The target was a carrier domain-containing protein from Micromonospora, and the sequence used may represent just one domain of it. The site was a largely helical surface, with a hydrophobic patch bordered by charged side chains. The binder was an antibody Fv, made of a heavy (VH) and a light (VL) variable domain.

Target sequence: MPTRPELESMLTRLWSEKLNVTPIGVEDNFFALGGDSLLAADLLMDLYDRLGVEVDAAVLFLKPTIAELVDEVLAS

Starting design: VH: QVQLVQSGAEVKKPGASVKVSCKAFGYTFRNYLIHWVRQAPGQGLEWVGWIYPREGLTNYAQKFQGRVTMTRDTSISTAYMELSRLRSDDTAVYYCARALVPDVALGIWGQGTMVTVSS VL: DIQMTQSPSSVSASVGDRVTIACRASESFINGFNWYQQRPGKAPQLLIYALIILVSGVPSRFSGSGSGTDFTLTINSLQPEDFATYYCQQDDFFFFTFGGGTKLEIK

Computed backbone of the complex, before any changes:
């Protein structure tokens, strides 16, 4: 399991790529940056491919920041 | 593989409560919301609410606020829906459901639990 | 609140027919739009999600379309197994709304 800084760095990169936005802060809201349910699902599939962690796409609506998603991943 | 298995049919009197269970198999239970949807005989589907098992966080349709309580026991991968102060128009099949990856759409359904409310 | 109105409430058709089922939202929304099939005595099954995407194993004779507040499920060349009730559904962050259903019956 990657460390918190490694997860934050990885997710910051993924969000920037999916949303075509820079810079991305770990407290920025995915949906406020232009994310939608399809991009959320795509992001979480990439997370599964890299880490083997499977998370309901709806969780990103509940936990819409990188910091929060890292908390969910580390609690897995 | 991925499967939701619900408790058996219930017959209740008006004013009573019912608690339906939904046991999950083949996936990490705490990582997915469990939705509850009901269907009265001959009627359409009606969304009741969801529970996020990791935290126990719930969200209920306005119609059910104050009468429904959703809980879970993560140690046995089981979600519960309790409906109180039952009325005859609560007679329905109650389904639990989970999202289908990659979307939030409900692709995995339990077999349903018939709840009959009659005097 | 977004309300979903399906039409028609029922339709009679023959094997081989093309059928169109409509669903209208009370207002525009940016979240997902889905279609479900329910056979008598069975749980609903997800048919189409994200407006147009067929669930794996769903035949290509099914298609979804729509924009704004108007959405359509089309079944080309009906088969005997397609006689069922169909529900549209809107999802958002925390709220899910189903249409009233359209029952597809054998003529």
């Amino acid at each position: 399991m990657p460390t918190r800084p490694e997860l934050e760095s990885m997710l910051t990169r993924l969000w920037s790529e999916k949303l075509n936005v820079t810079p991305i802060g770990v407290e920025d809201n995915f949906f406020a940056l232009g994310g939608d349910s399809l991009l959320a699902a795509d992001l979480l599939m990439d997370l599964y491919d890299r880490l083997g962690v499977e998370v309901d796409a709806a969780v990103l609506f509940l936990k819409p920041t990188i910091a929060e998603l890292v908390d969910e991943v580390l609690a897995s | 593989q991925v499967q939701l298995v619900q408790s058996g049919a219930e017959v209740k009197k008006p004013g009573a409560s019912v608690k339906v269970s939904c046991k999950a198999f083949g996936y990490t239970f705490r990582n997915y919301l469990i939705h509850w949807v009901r269907q009265a005989p001959g009627q359409g589907l009606e969304w009741v609410g969801w529970i996020y098992p990791r935290e126990g966080l719930t969200n209920y349709a306005q119609k059910f606020q104050g009468r429904v309580t959703m809980t879970r026991d993560t140690s046995i991968s089981t979600a519960y829906m309790e409906l109180s102060r039952l009325r005859s128009d609560d007679t329905a099949v109650y389904y639990c459901a989970r999202a289908l990856v990659p979307d939030v759409a409900l692709g995995i359904w339990g077999q349903g639990t018939m709840v009959t409310v009659s005097s | 609140d977004i309300q979903m109105t399906q039409s028609p409430s029922s339709v009679s058709a023959s094997v081989g027919d093309r059928v169109t089922i409509a669903c209208r939202a009370s207002e525009s929304f940016i979240n997902g739009f889905n279609w479900y099939q329910q056979r008598p005595g069975k749980a609903p099954q997800l048919l189409i999600y994200a407006l147009i995407i067929l669930v794996s194993g769903v035949p290509s004779r099914f298609s979804g379309s729509g924009s704004g507040t108007d959405f359509t499920l089309t079944i080309n060349s009906l088969q005997p197994e397609d006689f069922a009730t169909y529900y549209c559904q809107q999802d958002d962050f925390f709220f899910f709304t189903f249409g009233g259903g359209t029952k597809l019956e054998i003529k």

Residues are numbered sequentially along each chain, not by an antibody scheme. All structures and outcomes here are computed predictions, plausible but never checked by experiment.

In the starting model, the third VH loop lay against target Ala41, Met45, Ala57 and Ala58, while the third VL loop covered target Phe31, Phe61 and Leu62. The first two VH loops made polar contacts with target Glu54, Asp56, Lys63 and Glu72. Each design was built from the running best, initially this one, and compared with it.

## Design 1: VH Asn31Gly + VH Glu55Asp

VH Asn31Gly + VH Glu55Asp ranked worse than the start. VH Asn31 had hydrogen-bonded to the backbone of target Glu54 and Asp56, and VH Glu55 had formed a salt bridge with target Lys63. Glycine may have loosened the loop, or the shorter aspartate may have fallen short of the lysine, but the modelled complex was too uncertain to tell.

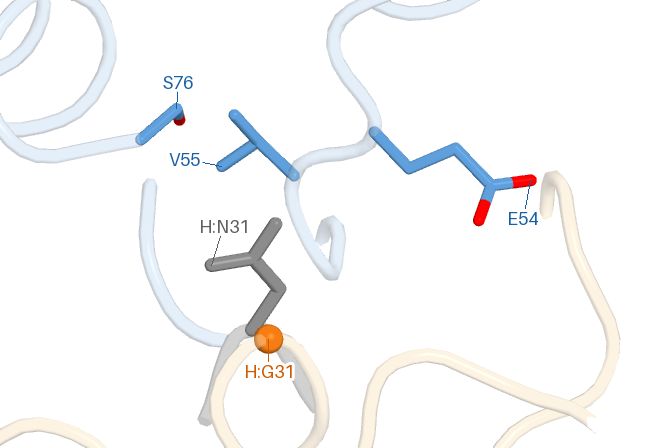
VH Asn31Gly near target Glu54, Val55 and Ser76, with the old side chain in gray, the new one in orange and target residues in blue. Dashes in these pictures mark polar contacts in a single prediction; some don't hold up in repeat predictions, and the text doesn't count them.

## Design 2: VH Asn31Asp + VH Tyr52Ile

With VH Asn31Asp + VH Tyr52Ile, computed binding went down. VH Tyr52 had rested against target Val59, Leu62 and Glu72, hydrogen-bonding to the glutamate. Isoleucine lacks both the ring and the hydroxyl, while aspartate at VH 31 brought negative charge toward two target acids. Either could have hurt, and no reliable arrangement emerged.

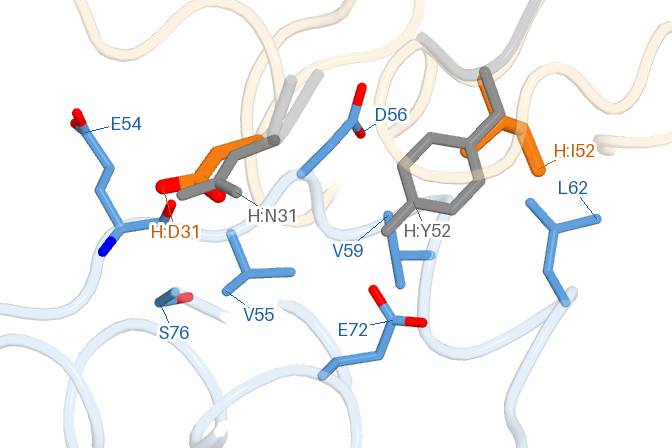
VH Asn31Asp + VH Tyr52Ile laid onto the earlier pose, near target Glu54, Asp56, Val59, Leu62 and Glu72.

## Design 3: VH Tyr32Asn

VH Tyr32Asn was predicted to be harmful. The tyrosine had lain against target Glu54 and Asp56 and hydrogen-bonded to the former. Asparagine can also make hydrogen bonds, but probably lacked the reach and broad surface needed here. Its own contacts could not be established.

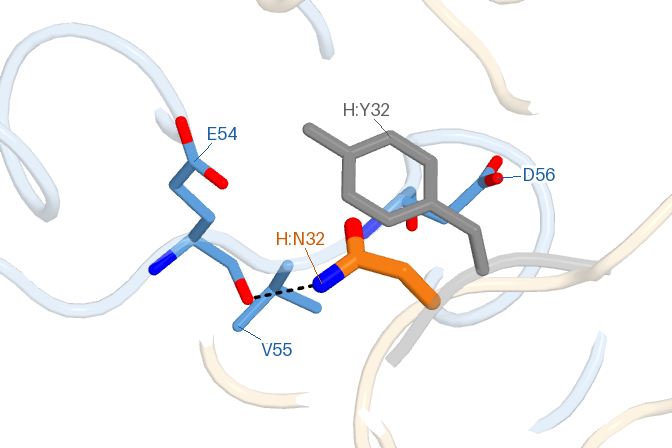
VH Tyr32Asn beside target Glu54, Val55 and Asp56.

## Design 4: VH Tyr52His + VL Phe93Trp

Two aromatic swaps, VH Tyr52His + VL Phe93Trp, underperformed in silico. Histidine may have been too short to keep the hydrogen bond to target Glu72. Tryptophan may have crowded the spot where VL Phe93 had met target Phe31 and Phe61. Without a dependable structure, both explanations remained tentative.

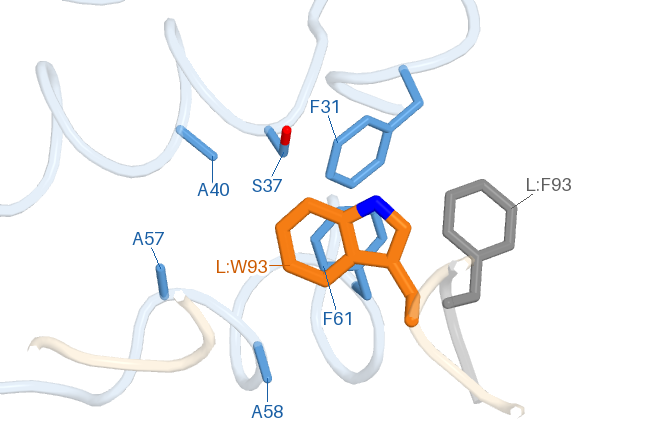
VL Phe93Trp laid onto the earlier pose, near target Phe31, Ser37, Ala58 and Phe61.

## Design 5: VL Leu51Thr

VL Leu51Thr was predicted to be harmless, ranking about level with the start. Neither side chain made lasting contact with the target, which probably explains why this spot in the second VL loop tolerated a smaller, more polar residue. The mutation was not kept.

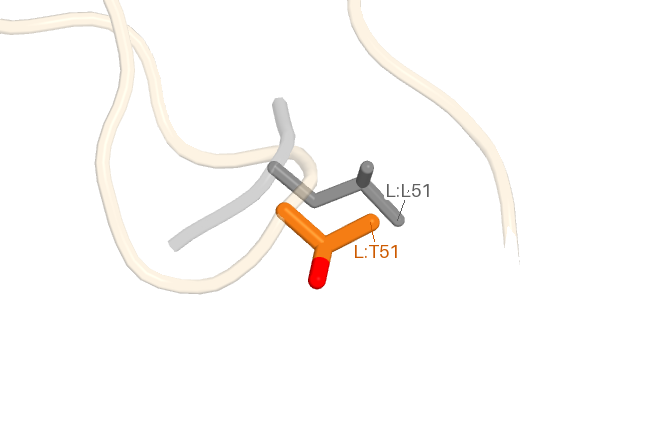
VL Leu51Thr, with no target residue close enough to be drawn.

## Design 6: VH Leu33Asp + VH Trp50Met

The pair VH Leu33Asp + VH Trp50Met was predicted to weaken binding. VH Leu33 had touched target Ala58 while its backbone hydrogen-bonded to target Asp56, and VH Trp50 had covered target Leu62. The new complex was poorly defined. Plausibly the two aspartates repelled each other, or flexible methionine was a poor substitute for a broad ring.

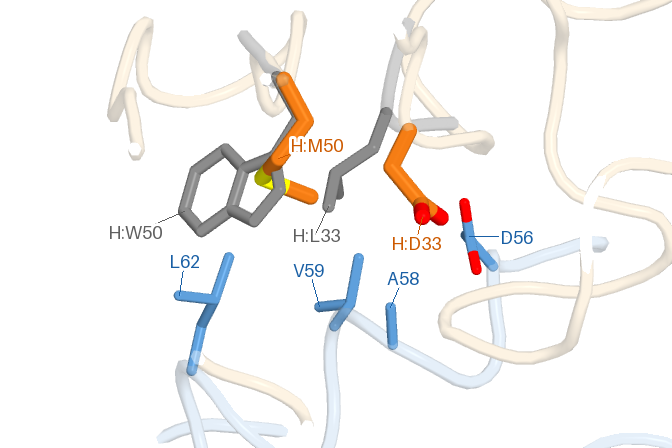
VH Leu33Asp + VH Trp50Met laid onto the earlier pose, near target Asp56, Ala58, Val59 and Leu62.

## Design 7: VH Asn31Trp

On its own, VH Asn31Trp ranked worse. A small polar residue that had fitted against the target backbone at Glu54 and Asp56 became the bulkiest of all. Crowding is a reasonable guess, although the model could not place this binder with any certainty.

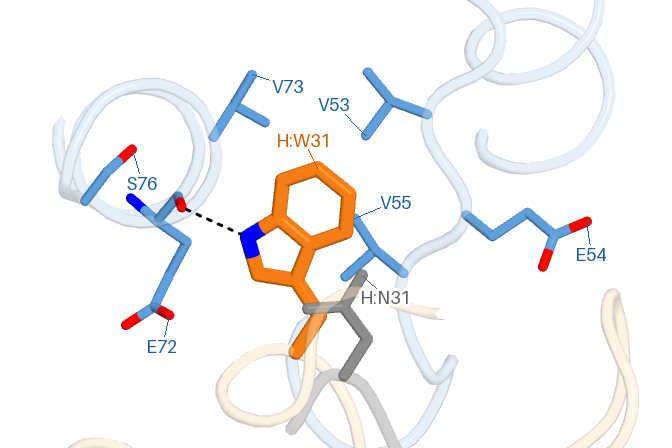
VH Asn31Trp near target Val53, Glu54, Val55 and Ser76.

## Design 8: VH Tyr52Arg

VH Tyr52Arg sent computed binding down. Arginine might seem a natural partner for target Glu72, but the tyrosine had also covered hydrophobic target Val59 and Leu62. A complementary charge apparently could not replace that fit, though there was no trustworthy structure to confirm it.

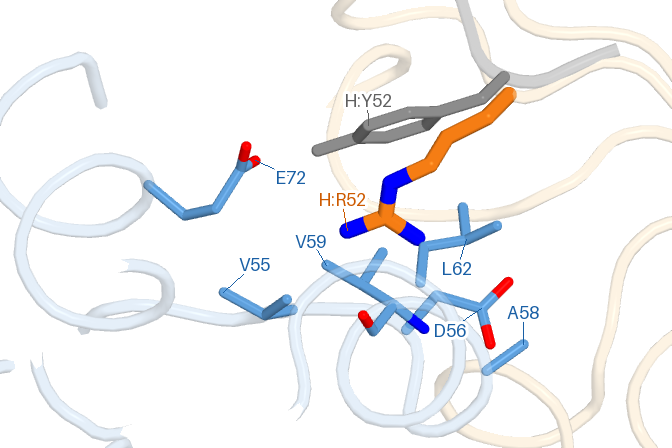
VH Tyr52Arg laid onto the earlier pose, near target Val59, Leu62 and Glu72.

## Design 9: VH Asn31Glu + VH Tyr52Ile

VH Asn31Glu + VH Tyr52Ile underperformed in silico. As in design 2, an acid was introduced near target Glu54 and Asp56 while the ring and hydroxyl at VH 52 were removed. The longer acid did not rescue the combination, and the binder's position was again unresolved.

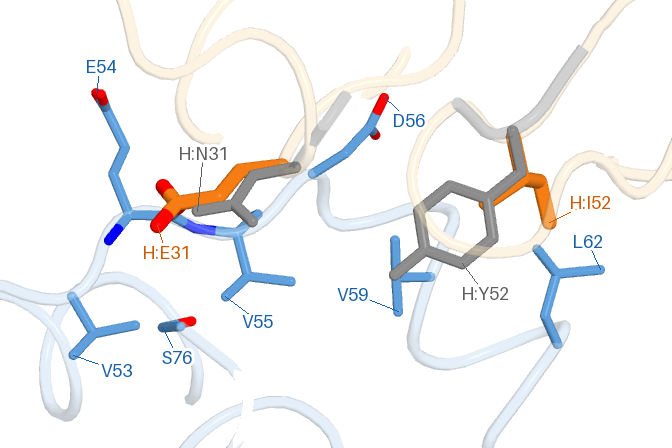
VH Asn31Glu + VH Tyr52Ile laid onto the earlier pose, near target Glu54, Asp56, Val59 and Leu62.

## Design 10: VH Arg54Glu + VH Val104Leu

Together, VH Arg54Glu + VH Val104Leu were predicted to be harmful. VH Arg54 had formed a salt bridge with target Glu72, so reversing its charge likely turned attraction into repulsion. VH Val104 had sat against target Ala57 and Ala58, where leucine may have been too large. The uncertain model could not separate these effects, and the start remained the running best.

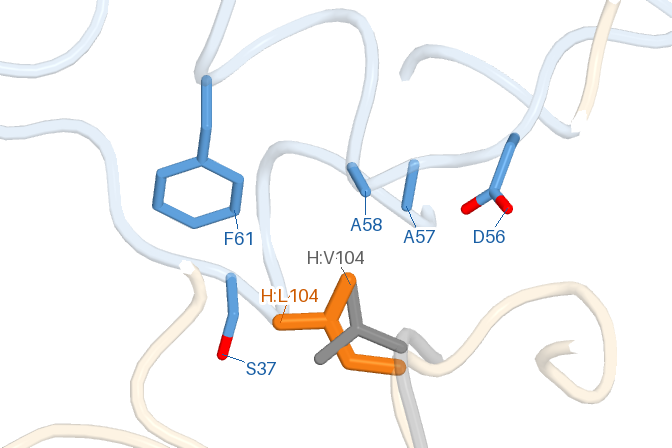
VH Val104Leu near target Ala57, Ala58 and Phe61.

## Design 11: VH Pro102Tyr

VH Pro102Tyr ranked far better and became the running best. Proline had reached target Ala41 and Met45; tyrosine kept both and added Leu44. Its large ring probably covered this hydrophobic helix face more completely. The first VH loop also gained packing, with VH Asn31 and Tyr32 meeting target Val55, and VH Leu33 meeting target Asp56.

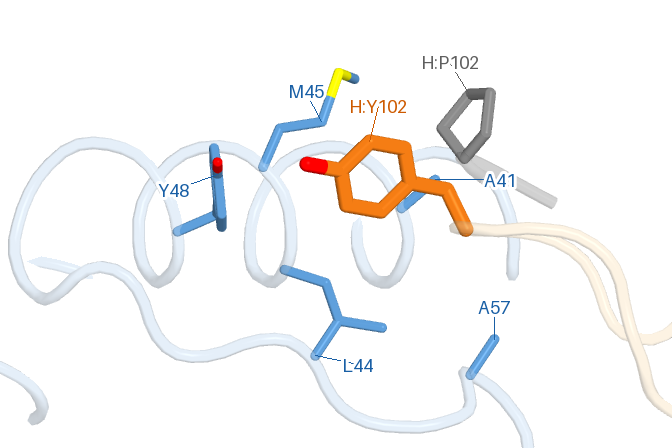
VH Pro102Tyr beside target Ala41, Leu44, Met45 and Tyr48.

## Design 12: VH Leu100Ile + VH Asp103Val

With VH Leu100Ile + VH Asp103Val, computed binding went up, and both mutations were carried forward. VH 100 had no stable target contact before or after. VH Asp103 had only grazed target Ala57, and valine brushed both Ala41 and Ala57. Elsewhere, VH Leu57 gained contact with target Leu62.

Removing a charge beside a hydrophobic surface may have helped, but these light contacts explain little, and neither mutation was tested alone.

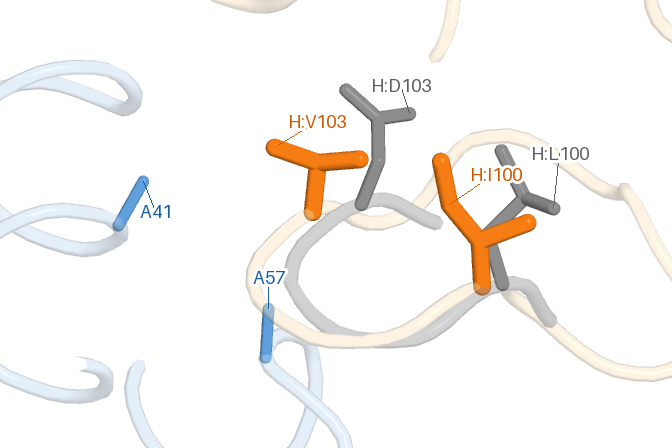
VH Leu100Ile + VH Asp103Val with target Ala41 and Ala57.

## Design 13: VH Tyr102Pro

The reversion VH Tyr102Pro was predicted to weaken binding sharply. In the running best, the tyrosine spanned target Ala41, Leu44, Met45 and also Tyr48, whereas proline reached only Ala41 and Met45. Packing of VH Tyr52 against target Glu72 and of VH Arg54 against target Ala75 was lost too. New contacts from the third VL loop did not compensate, so the tyrosine stayed.

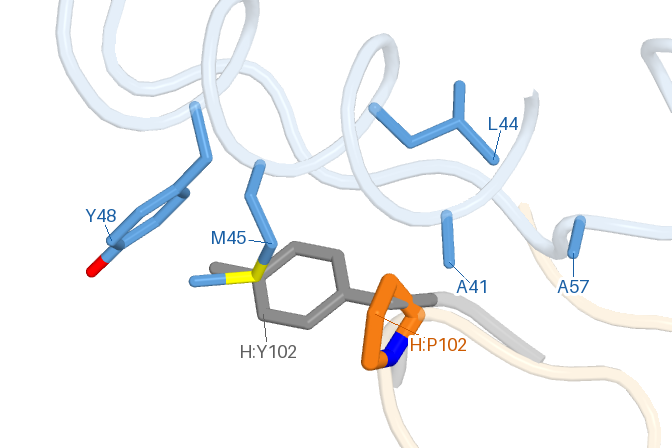
VH Tyr102Pro beside target Ala41, Leu44, Met45 and Tyr48.

## Design 14: VH Arg54Lys + VL Phe93Ile

VH Arg54Lys + VL Phe93Ile outperformed the running best in silico and replaced it. Lysine preserved the salt bridge to target Glu72 and the contact with Ala75. Isoleucine touched target Ala58, Phe61 and Leu62, just as the phenylalanine did by this stage.

Elsewhere, VH Arg30 gained a hydrogen bond to the backbone of target Ser76, while VH Asn31 lost its hydrogen bonds and its contact with target Val55. This trade does not clearly explain the gain, and the credit belongs to the pair.

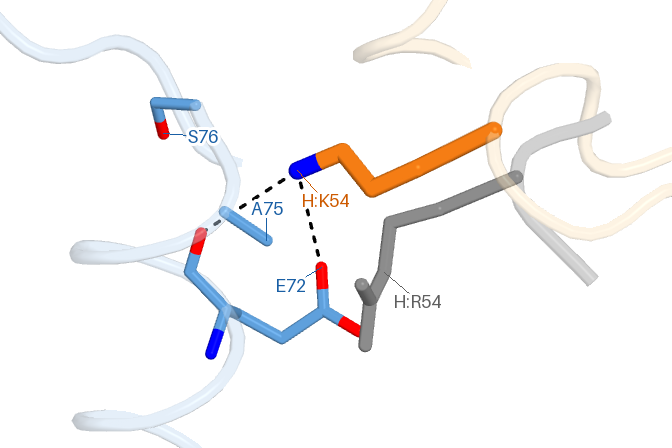
VH Arg54Lys near target Glu72, Ala75 and Ser76.

## Design 15: VH Lys54Arg + VH Tyr102Leu

VH Lys54Arg + VH Tyr102Leu ranked worse and was dropped. Arginine kept the salt bridge to target Glu72 and added a hydrogen bond to the backbone of Ala75. Leucine held target Leu44 and Met45 but missed Ala41 and Tyr48, and VH Val104 lost touch with target Phe61. The reduced hydrophobic coverage may have outweighed the added contacts.

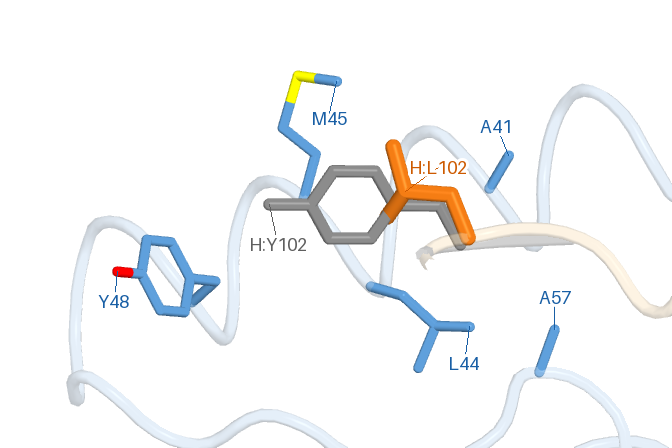
VH Tyr102Leu, one of the paired mutations, beside target Ala41, Leu44, Met45 and Tyr48.

## Design 16: VH Tyr102Leu

Tested alone, VH Tyr102Leu was predicted to be harmful. Leucine retained target Ala41, Leu44 and Met45 but did not reach Tyr48. Hydrophobicity alone therefore seemed insufficient: the longer, aromatic tyrosine probably suited this surface because it spanned more of it.

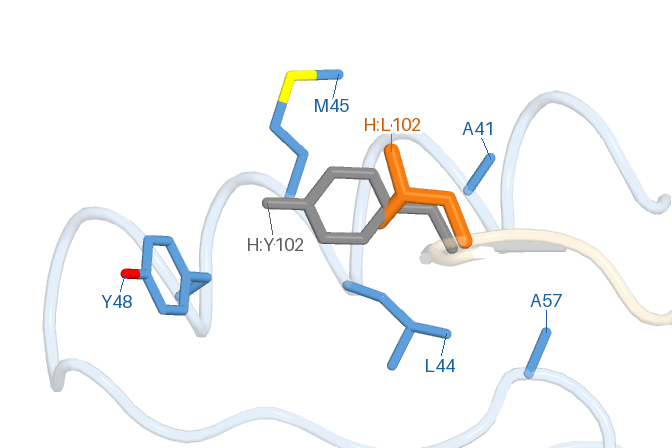
VH Tyr102Leu beside target Ala41, Leu44, Met45 and Tyr48.

## Design 17: VH Lys54Asp + VL Ile30Thr

After VH Lys54Asp + VL Ile30Thr, computed binding fell. The salt bridge to target Glu72 gave way to two neighboring negative charges, and VH Arg30 lost its hydrogen bond to target Ser76, although VH Asn31 recovered its earlier contacts. VL Ile30 had only skimmed target Ser37, and threonine made no persistent contact. Repulsion is the likelier cause, consistent with design 10, but neither design isolated it.

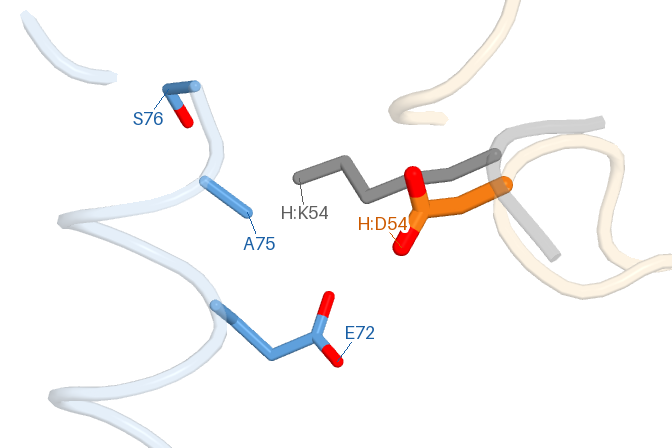
VH Lys54Asp near target Glu72, Ala75 and Ser76.

## Design 18: VH Tyr52Ile

VH Tyr52Ile by itself ranked far worse than the running best. Tyrosine had pressed against target Val59 and Glu72 and hydrogen-bonded to the latter, while isoleucine managed only a glancing contact with target Leu62. The bond from VH Arg30 to target Ser76 also disappeared. Along with the histidine and arginine variants, this suggested a need for both the ring and its hydroxyl.

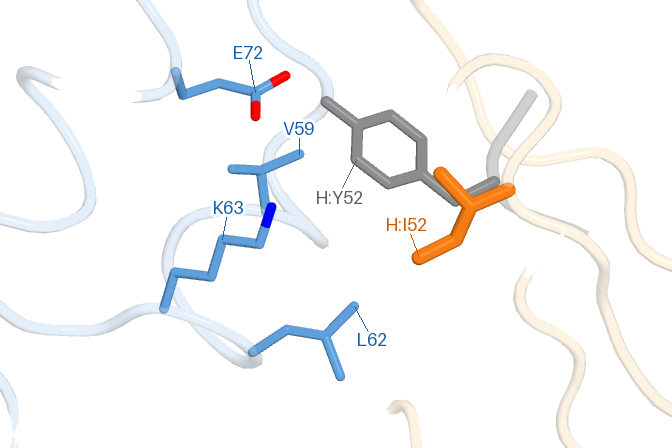
VH Tyr52Ile near target Val59, Leu62, Lys63 and Glu72.

## The best design and what the target wants

Design 14 was the best overall, ranking far better than the start, with a confidently predicted interface. It carried VH Arg54Lys + VH Leu100Ile + VH Pro102Tyr + VH Asp103Val + VL Phe93Ile.

Final design: VH: QVQLVQSGAEVKKPGASVKVSCKAFGYTFRNYLIHWVRQAPGQGLEWVGWIYPKEGLTNYAQKFQGRVTMTRDTSISTAYMELSRLRSDDTAVYYCARAIVYVVALGIWGQGTMVTVSS VL: DIQMTQSPSSVSASVGDRVTIACRASESFINGFNWYQQRPGKAPQLLIYALIILVSGVPSRFSGSGSGTDFTLTINSLQPEDFATYYCQQDDIFFFTFGGGTKLEIK

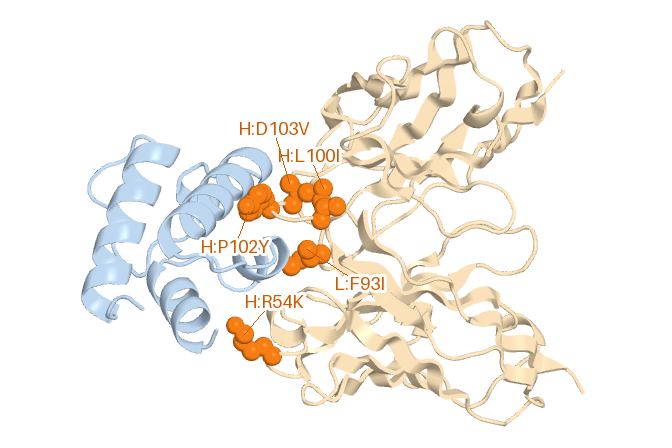
The whole final complex, with the target in pale blue, the binder in pale orange and side chains that differ from the start as orange spheres.

Above all, the predictions favored two tyrosines: VH Tyr102 lying across target Ala41, Leu44, Met45 and Tyr48, and VH Tyr52 covering target Val59 while hydrogen-bonding to Glu72. Hydrophobic side chains at VH Trp50, VH Val104, VL Ile93 and VL Phe94 covered the patch formed by target Ala57, Ala58, Phe61 and Leu62, though their individual contributions were not isolated.

At the polar rim, the predictions favored VH Tyr32 against target Glu54 and Asp56, and a positive side chain at VH 54 facing target Glu72. The best model also paired VH Glu55 with target Lys63, the backbone of VH Leu33 with target Asp56, and VH Arg30 with the backbone of target Ser76.

The clearest things to avoid were proline or leucine at VH 102, isoleucine or arginine at VH 52, asparagine at VH 32 and tryptophan at VH 31. Acids at VH 31, 33 or 54, close to the target's own acids, also looked unfavorable, although that evidence came only from paired mutations.